User: The target is a Fido domain-containing protein from Bacillales.

Target sequence: MTRFLTEKEIIFLNALLIEKYTPGEQKGVKSPELLNSAVNRPKQSAFGQDAYPTLWLKAAALYASLCQNHPFHNANKRTGFAAMKQFLWLNGYRFAASEKEAEDYTVKVVTDKPSIEEIAMWIERWAEKR

Starting binder: MKPFVKLSPEELKMMFSMIEEVREEFLNASLSRVRQLLIDMFDYNPDSDELIEELRKLFKEYLKSK

Structure prediction before any mutation:
Amino acid sequence: MTRFLTEKEIIFLNALLIEKYTPGEQKGVKSPELLNSAVNRPKQSAFGQDAYPTLWLKAAALYASLCQNHPFHNANKRTGFAAMKQFLWLNGYRFAASEKEAEDYTVKVVTDKPSIEEIAMWIERWAEKR
Amino acid sequence: MKPFVKLSPEELKMMFSMIEEVREEFLNASLSRVRQLLIDMFDYNPDSDELIEELRKLFKEYLKSK
């Protein structure tokens, strides 16, 4: 059974990352609608079939939505990456990419907007069972 | 505990909801192992062992109140 992150859990990650890396920046949700959309995207289904049937596709959908759609005032890229990592952790995987690899790819997610399938392949490449 | 004193009770509950996945280790392991869990999960390294013990106590209270 897949463990999904809640809106409140992702709001917590946003607050934690701002306190650690950019204290003084405004925490919290800029667009509640965009946050709700991002949190629910991995759960979408039609006619009983998941839109994102693998763990990797679910993680990619969450990650891309947070990084690209900016539901928070600040730290949307960091929050998107942290949420993806936490989603994997809660589902039995650690994300083993180096800090530089992850930073570079997160920039690519925002600038190049790769497909969800491409992002999922990258996530799967670096995921390790824990 | 300076970093976690700044977090609201609701924010602490959200952190603890994720720590439930590793509750047995969080409750029973050495302080150094618990520190490593916090680093691994949240990229958070508490300033002192006293903060880690306080988090462990608060987590026990959280589990009782669920």

Every structure and outcome here reflects a computational prediction of the interface rather than a laboratory measurement.

With the starting binder as the reference, is the M18F variant predicted to bind more strongly?

Advisor: No, it is predicted to bind about as well. Met18, in the binder's first helix, rests against the target's Glu9, Phe12, Gln86 and Leu90. Phenylalanine keeps these partners and adds target Leu5, but binder Ser17 loses its hydrogen bonds to target Arg3 and Glu9. Gains and losses may cancel, and the reference stays.

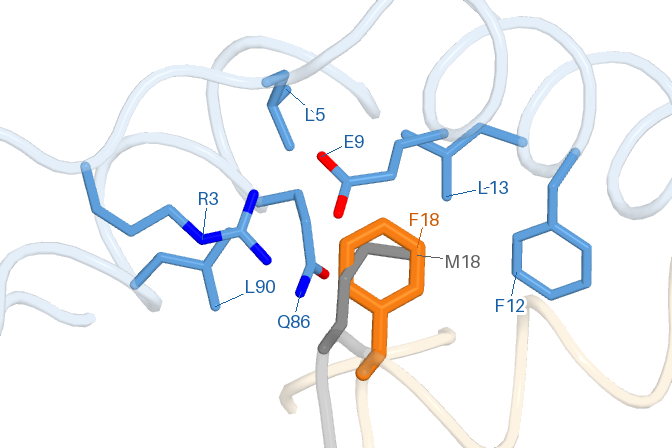
M18F, with the old side chain gray, the new one orange, and target residues including Leu5, Glu9, Phe12 and Leu90 blue. Dashes in these pictures mark polar contacts in a single prediction; only those that persist from model to model count as bonds in the text.

User: Say what M15R does to the modelled interaction with the target.

Advisor: It loosens it greatly and is dropped. Met15, also in the binder's first helix, lies against target Phe12, whereas the arginine variant cannot be placed reliably. A charged group probably suits this hydrophobic surface poorly.

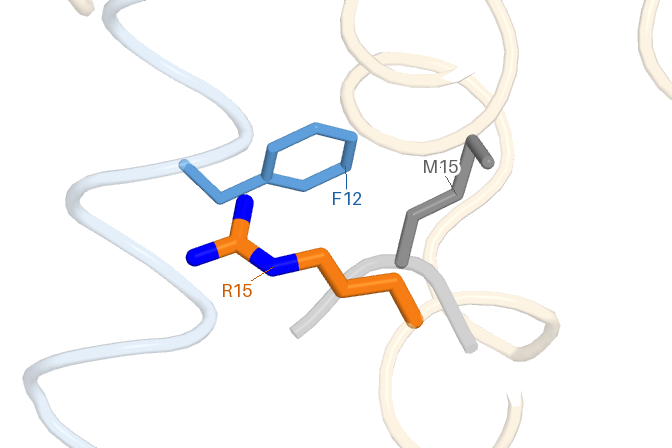
M15R beside target Phe12, with the variant overlaid on the reference pose.

User: Pick the word for predicted binding with M14Y and M18I together: stronger or weaker?

Advisor: Stronger, by a wide margin. Binder Met14 touches the target's Lys8, Glu9 and Phe12, while tyrosine concentrates on Lys8, leaning against it and forming a hydrogen bond. Binder Ile18 only grazes the target where methionine sits snugly. Meanwhile, binder Leu7 and Met15 gain contact with target Leu16. This round cannot divide the credit, and both mutations enter the new reference.

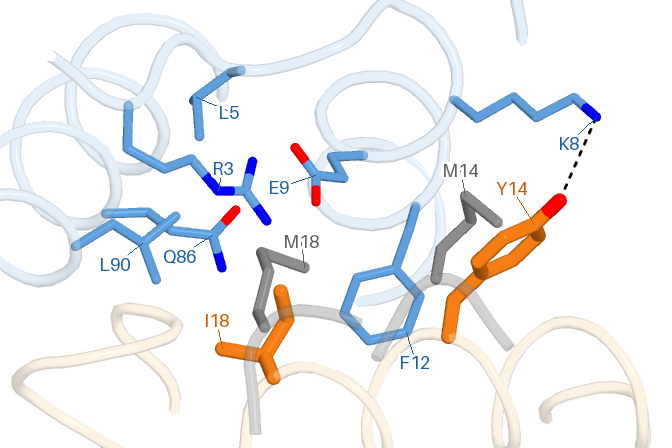
M14Y and M18I near target Lys8, Glu9, Phe12, Gln86 and Leu90.

User: Is the Y14M variant expected to be a stronger binder?

Advisor: No, it is expected to be much weaker. Methionine touches target Lys8 and Phe12 but lacks tyrosine's hydrogen bond. The binder shifts, losing its Met15 contact with target Leu16 and its Asp40 salt bridge to target Arg94. Ile18 alone therefore does not account for the previous gain, and Tyr14 stays.

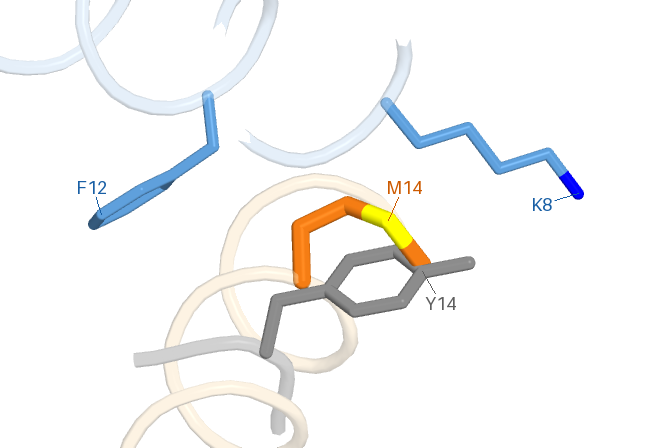
Y14M beside target Lys8 and Phe12.

User: What do L37K and F42Y together do to the predicted interaction?

Advisor: They loosen it sharply, and neither is kept. Both sit in the binder's second helix. Leu37 leans on target Trp89, while lysine finds no lasting partner. Tyr42 retains phenylalanine's contacts with target Phe12, Leu13 and Leu16 and adds Gln86. Each mutation brings a polar group to a hydrophobic contact, so either could be responsible.

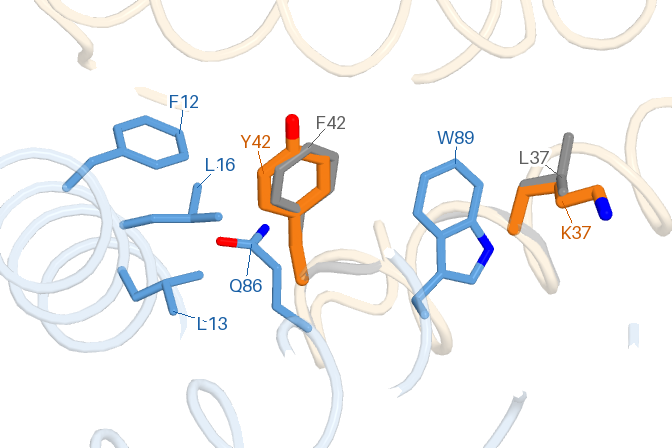
L37K and F42Y with target Phe12, Leu13, Leu16, Gln86 and Trp89.

User: Which word fits the I18M variant's computed binding: stronger or weaker?

Advisor: Weaker, and greatly so. Methionine regains close contact with target Glu9, Phe12, Gln86 and Leu90, but the binder moves: its Leu7 leaves target Leu16, and its Tyr14 loses the hydrogen bond to target Lys8. The shorter isoleucine may let the rest of the helix settle better despite touching little itself. The reference keeps Tyr14 and Ile18, since undoing either is costly.

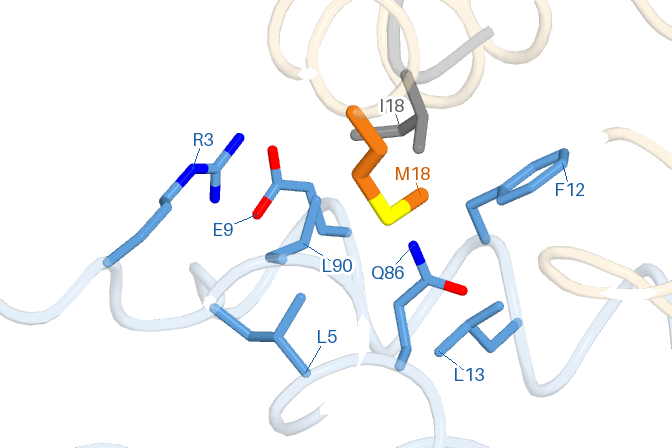
I18M among target Glu9, Phe12, Gln86 and Leu90.

User: Is M41I predicted to make a stronger binder?

Advisor: No, predicted binding is about the same. At this second-helix position, both residues lie against target Trp89 and hydrogen-bond through the backbone to target Gln86. Either hydrophobic side chain seems adequate, and the reference retains Met41.

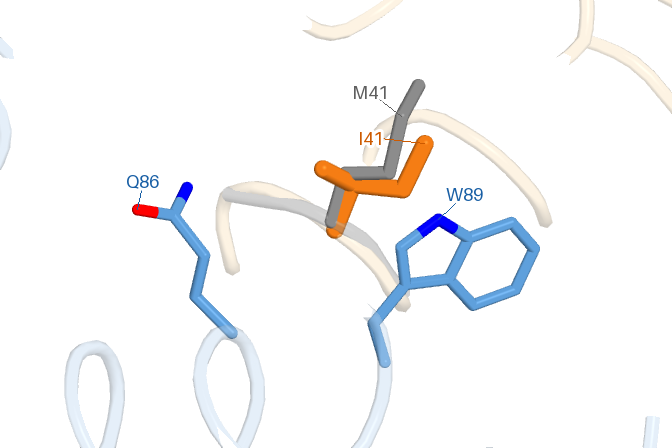
M41I beside target Gln86 and Trp89.

User: Say what Y14T does to the modelled interaction.

Advisor: It loosens it greatly, so Tyr14 remains. Threonine gives up target Lys8 and touches Glu9 and Phe12 instead, while binder Leu7 and Met15 both lose target Leu16. A small polar residue with a modest preference for helices may support this arrangement poorly.

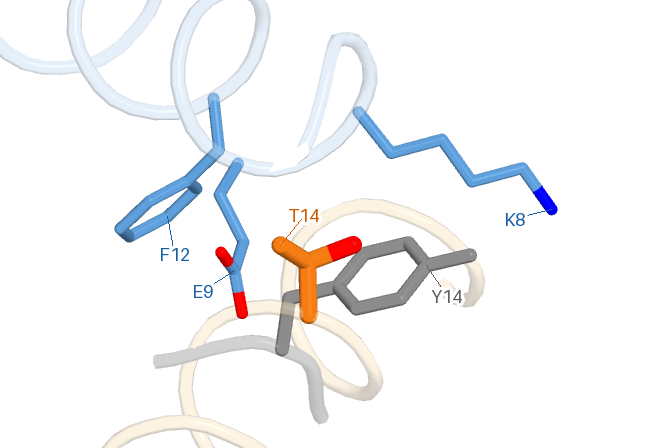
Y14T with target Lys8, Glu9 and Phe12.

User: Pick the word for the L51E variant's predicted binding: stronger or weaker?

Advisor: Much stronger, and it becomes the reference. Leu51, in the binder's third helix, has no consistent target partner, but glutamate forms a salt bridge with target Lys20. That added charge pairing plausibly drives the gain. Binder Tyr14 also leaves target Lys8, and now rests on target Glu9 and Phe12 with a hydrogen bond to Gln86.

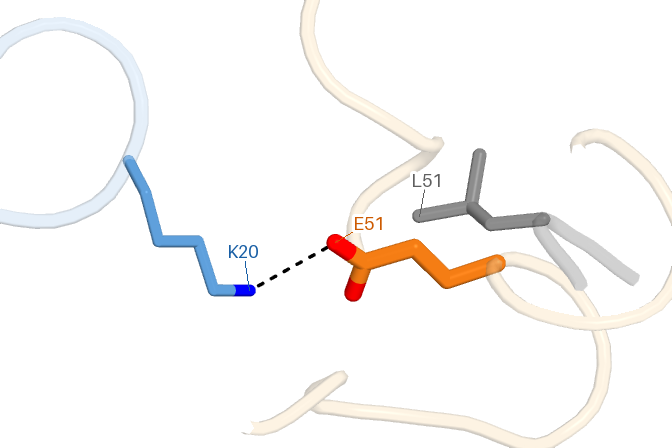
L51E beside target Lys20.

User: Is the variant with Y14F and Y44F expected to bind more strongly?

Advisor: No, it is expected to bind more weakly, and the reference stands. Each mutation removes a hydroxyl. Binder Phe14 touches target Lys8 in place of Glu9, Phe12 and Gln86. In the loop after the binder's second helix, Phe44 keeps tyrosine's contacts with target Leu16 and Lys20. The visible change is at position 14, but that does not establish which mutation is responsible.

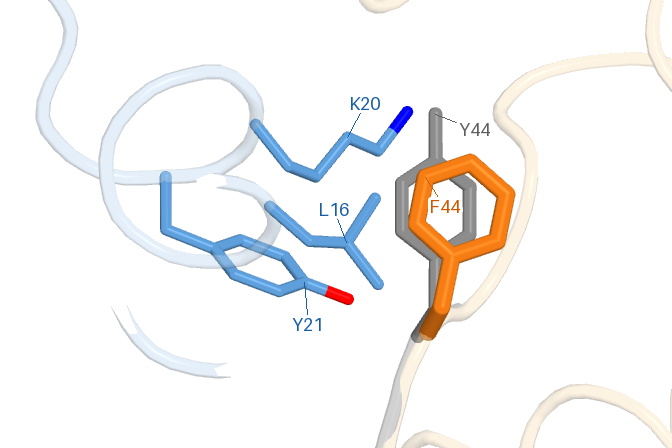
Y44F with target Leu16, Lys20 and Tyr21.

User: What does E11V do to the predicted interaction?

Advisor: It tightens it, and Val11 joins the reference. Glu11, in the binder's first helix, touches target Phe12, whereas valine nestles against target Ala15, Leu16 and Glu19. Binder Ser8 gains hydrogen bonds to that glutamate, and binder Tyr14 reaches target Leu16. A compact nonpolar side chain probably suits this patch, and removing a negative charge near target Glu19 may also help.

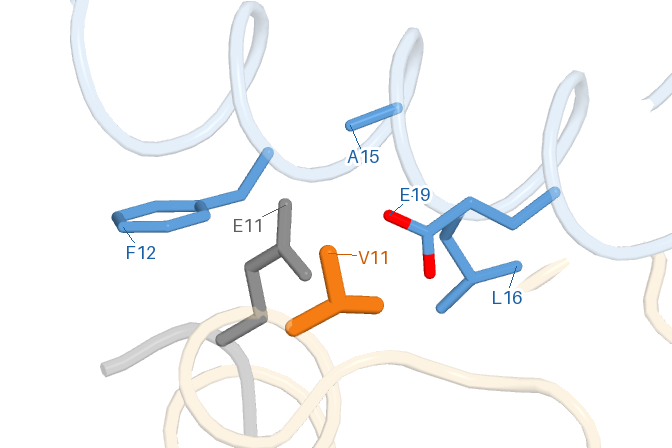
E11V with target Phe12, Ala15, Leu16 and Glu19.

User: Stronger or weaker: which describes computed binding for Y44H?

Advisor: Weaker, so the binder keeps Tyr44. Histidine touches the same target residues, Leu16 and Lys20, although binder Leu7 loses its contact with Leu16. The smaller, more polar ring may cover the leucine and the lysine's carbon chain less well.

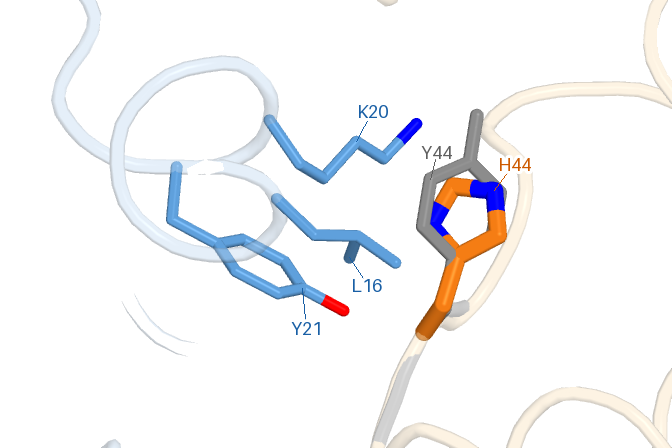
Y44H with target Leu16, Lys20 and Tyr21.

User: Do V11F and I39Y together give a stronger predicted binder?

Advisor: No, a weaker one, and neither is carried forward. Binder Phe11 meets target Ile11, Phe12 and Ala15, giving up valine's contacts with Leu16 and Glu19, and binder Ser8 loses its hydrogen bonds to Glu19. In the second helix, Tyr39 keeps isoleucine's backbone hydrogen bond to target Lys85. The ring may be too bulky for valine's site, though a cost from I39Y cannot be excluded.

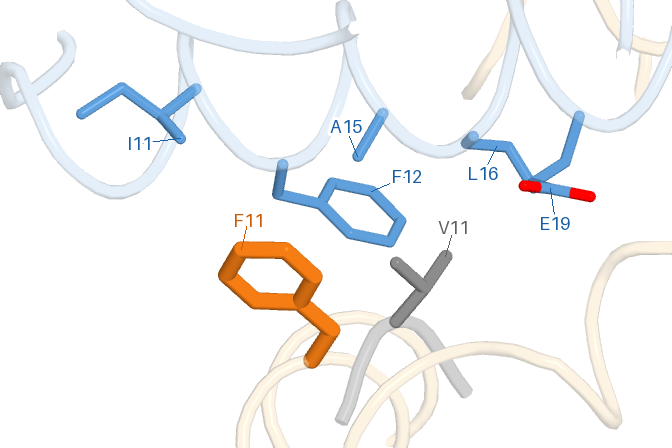
V11F with target Ile11, Phe12, Ala15, Leu16 and Glu19.

User: Say what Y14V does to the modelled interaction.

Advisor: Nothing notable; the modelled interaction holds, and the reference is unchanged. Of tyrosine's target partners, Glu9, Phe12, Leu16 and Gln86, valine keeps only Phe12. However, binder Val11, Met15 and Ile18 also close in on that ring, which may compensate. Methionine and threonine fare badly before Glu51 and Val11 are present, so the present reference may simply depend less on position 14.

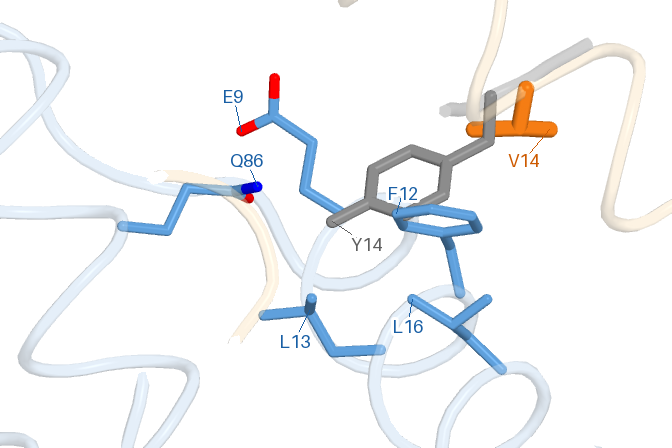
Y14V with target Glu9, Phe12, Leu16 and Gln86.

User: Pick the word for predicted binding with M15V and I18A: stronger or weaker?

Advisor: Far weaker, and both are discarded. In the reference, binder Met15 lies against target Leu16, and binder Ile18 skims target Arg3, Glu9 and Leu90. The variant has no dependable placement, so its contacts cannot explain the result. Shrinking both side chains may remove too much of the first helix's hydrophobic face.

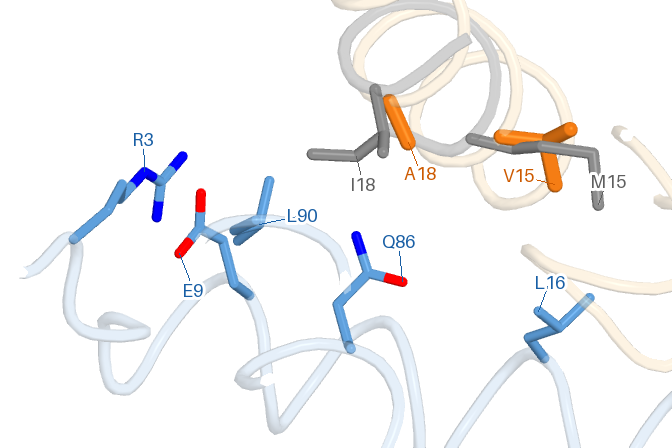
M15V and I18A overlaid on the reference pose, near target Arg3, Glu9, Leu16 and Leu90.

User: Is Y14F alone expected to strengthen binding?

Advisor: No, it is expected to bind about as well, so Tyr14 stays. Phenylalanine preserves the contacts with target Glu9, Phe12 and Leu16 and loses the hydrogen bond to Gln86, which appears dispensable. This points toward Y44F as the cost in the earlier pair, though only tentatively, because that round's reference lacks Val11.

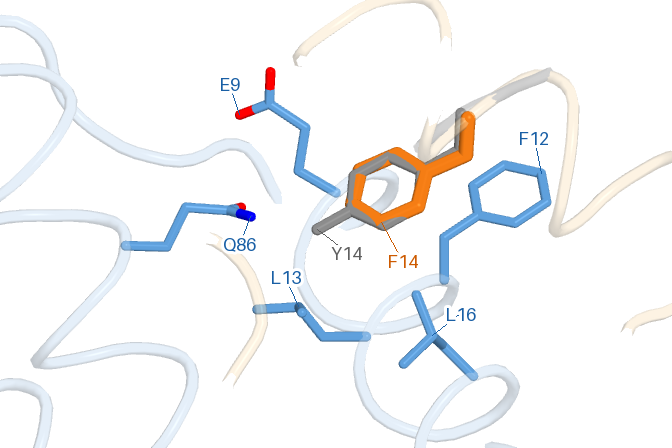
Y14F with target Glu9, Phe12, Leu16 and Gln86.

User: What do V11D and D43G together do to the computed interaction?

Advisor: They loosen it, and neither is kept. Binder Asp11 touches target Phe12 instead of Ala15, Leu16 and Glu19, and binder Ser8 again loses its hydrogen bonds. In the binder's loop, Gly43 retains the backbone hydrogen bond to target Tyr21, but loses aspartate's contacts with target Phe81 and Ala82 and its salt bridge to Lys85. Either set of losses could explain the drop.

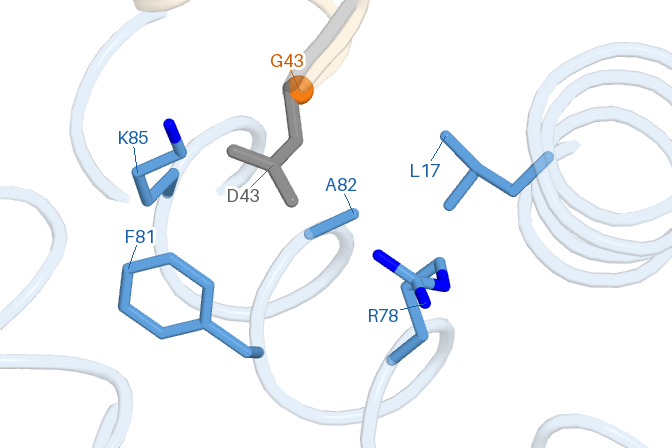
D43G with target Leu17, Arg78, Phe81, Ala82 and Lys85.

User: Which design comes out best overall?

Advisor: The one carrying E11V, M14Y, M18I and L51E. It is predicted to bind far better than the starting binder, and its interface is modelled with confidence.

Its sequence: MKPFVKLSPEVLKYMFSIIEEVREEFLNASLSRVRQLLIDMFDYNPDSDEEIEELRKLFKEYLKSK

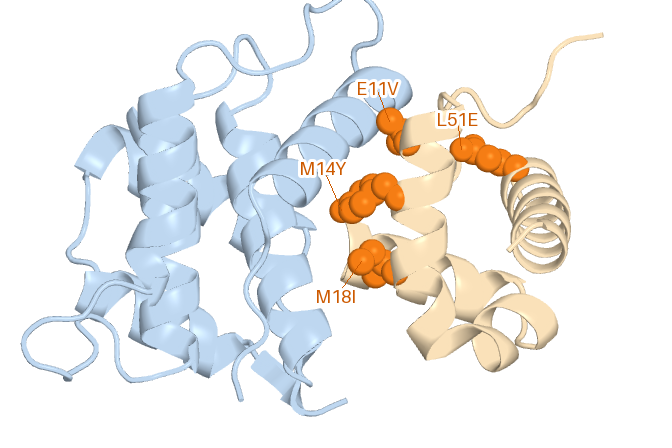
The whole final complex, with the target pale blue, the binder pale orange, and side chains that differ from the start as orange spheres.

User: What does this target want from a binder?

Advisor: The predictions favor hydrophobic cover over target Phe12, Ala15 and Leu16, supplied by binder Leu7, Val11, Tyr14, Met15, Phe42 and Tyr44. Among the residues tried, compact valine does best at position 11 and tyrosine at 44, while isoleucine beats methionine at 18 alongside Tyr14. Position 14 accepts tyrosine, phenylalanine or valine once Val11 and Glu51 are present. A second hydrophobic contact, on target Trp89, involves binder Val22 and Met41, and isoleucine serves about as well at 41.

Around these patches, they favor acidic side chains facing the target's basic ones: binder Glu51 and Asp47 with target Lys20, binder Asp43 with target Lys85, and binder Asp40 with target Arg94. Of these, only Glu51 is tested on its own.

They disfavor arginine at binder position 15, histidine at 44 and, at least before Val11 and Glu51 are added, methionine or threonine at 14. Paired mutations also caution, less specifically, against bulk or negative charge at 11, added polarity at 37 and 42, shrinking 15 and 18 together, and removing the side chain at 43.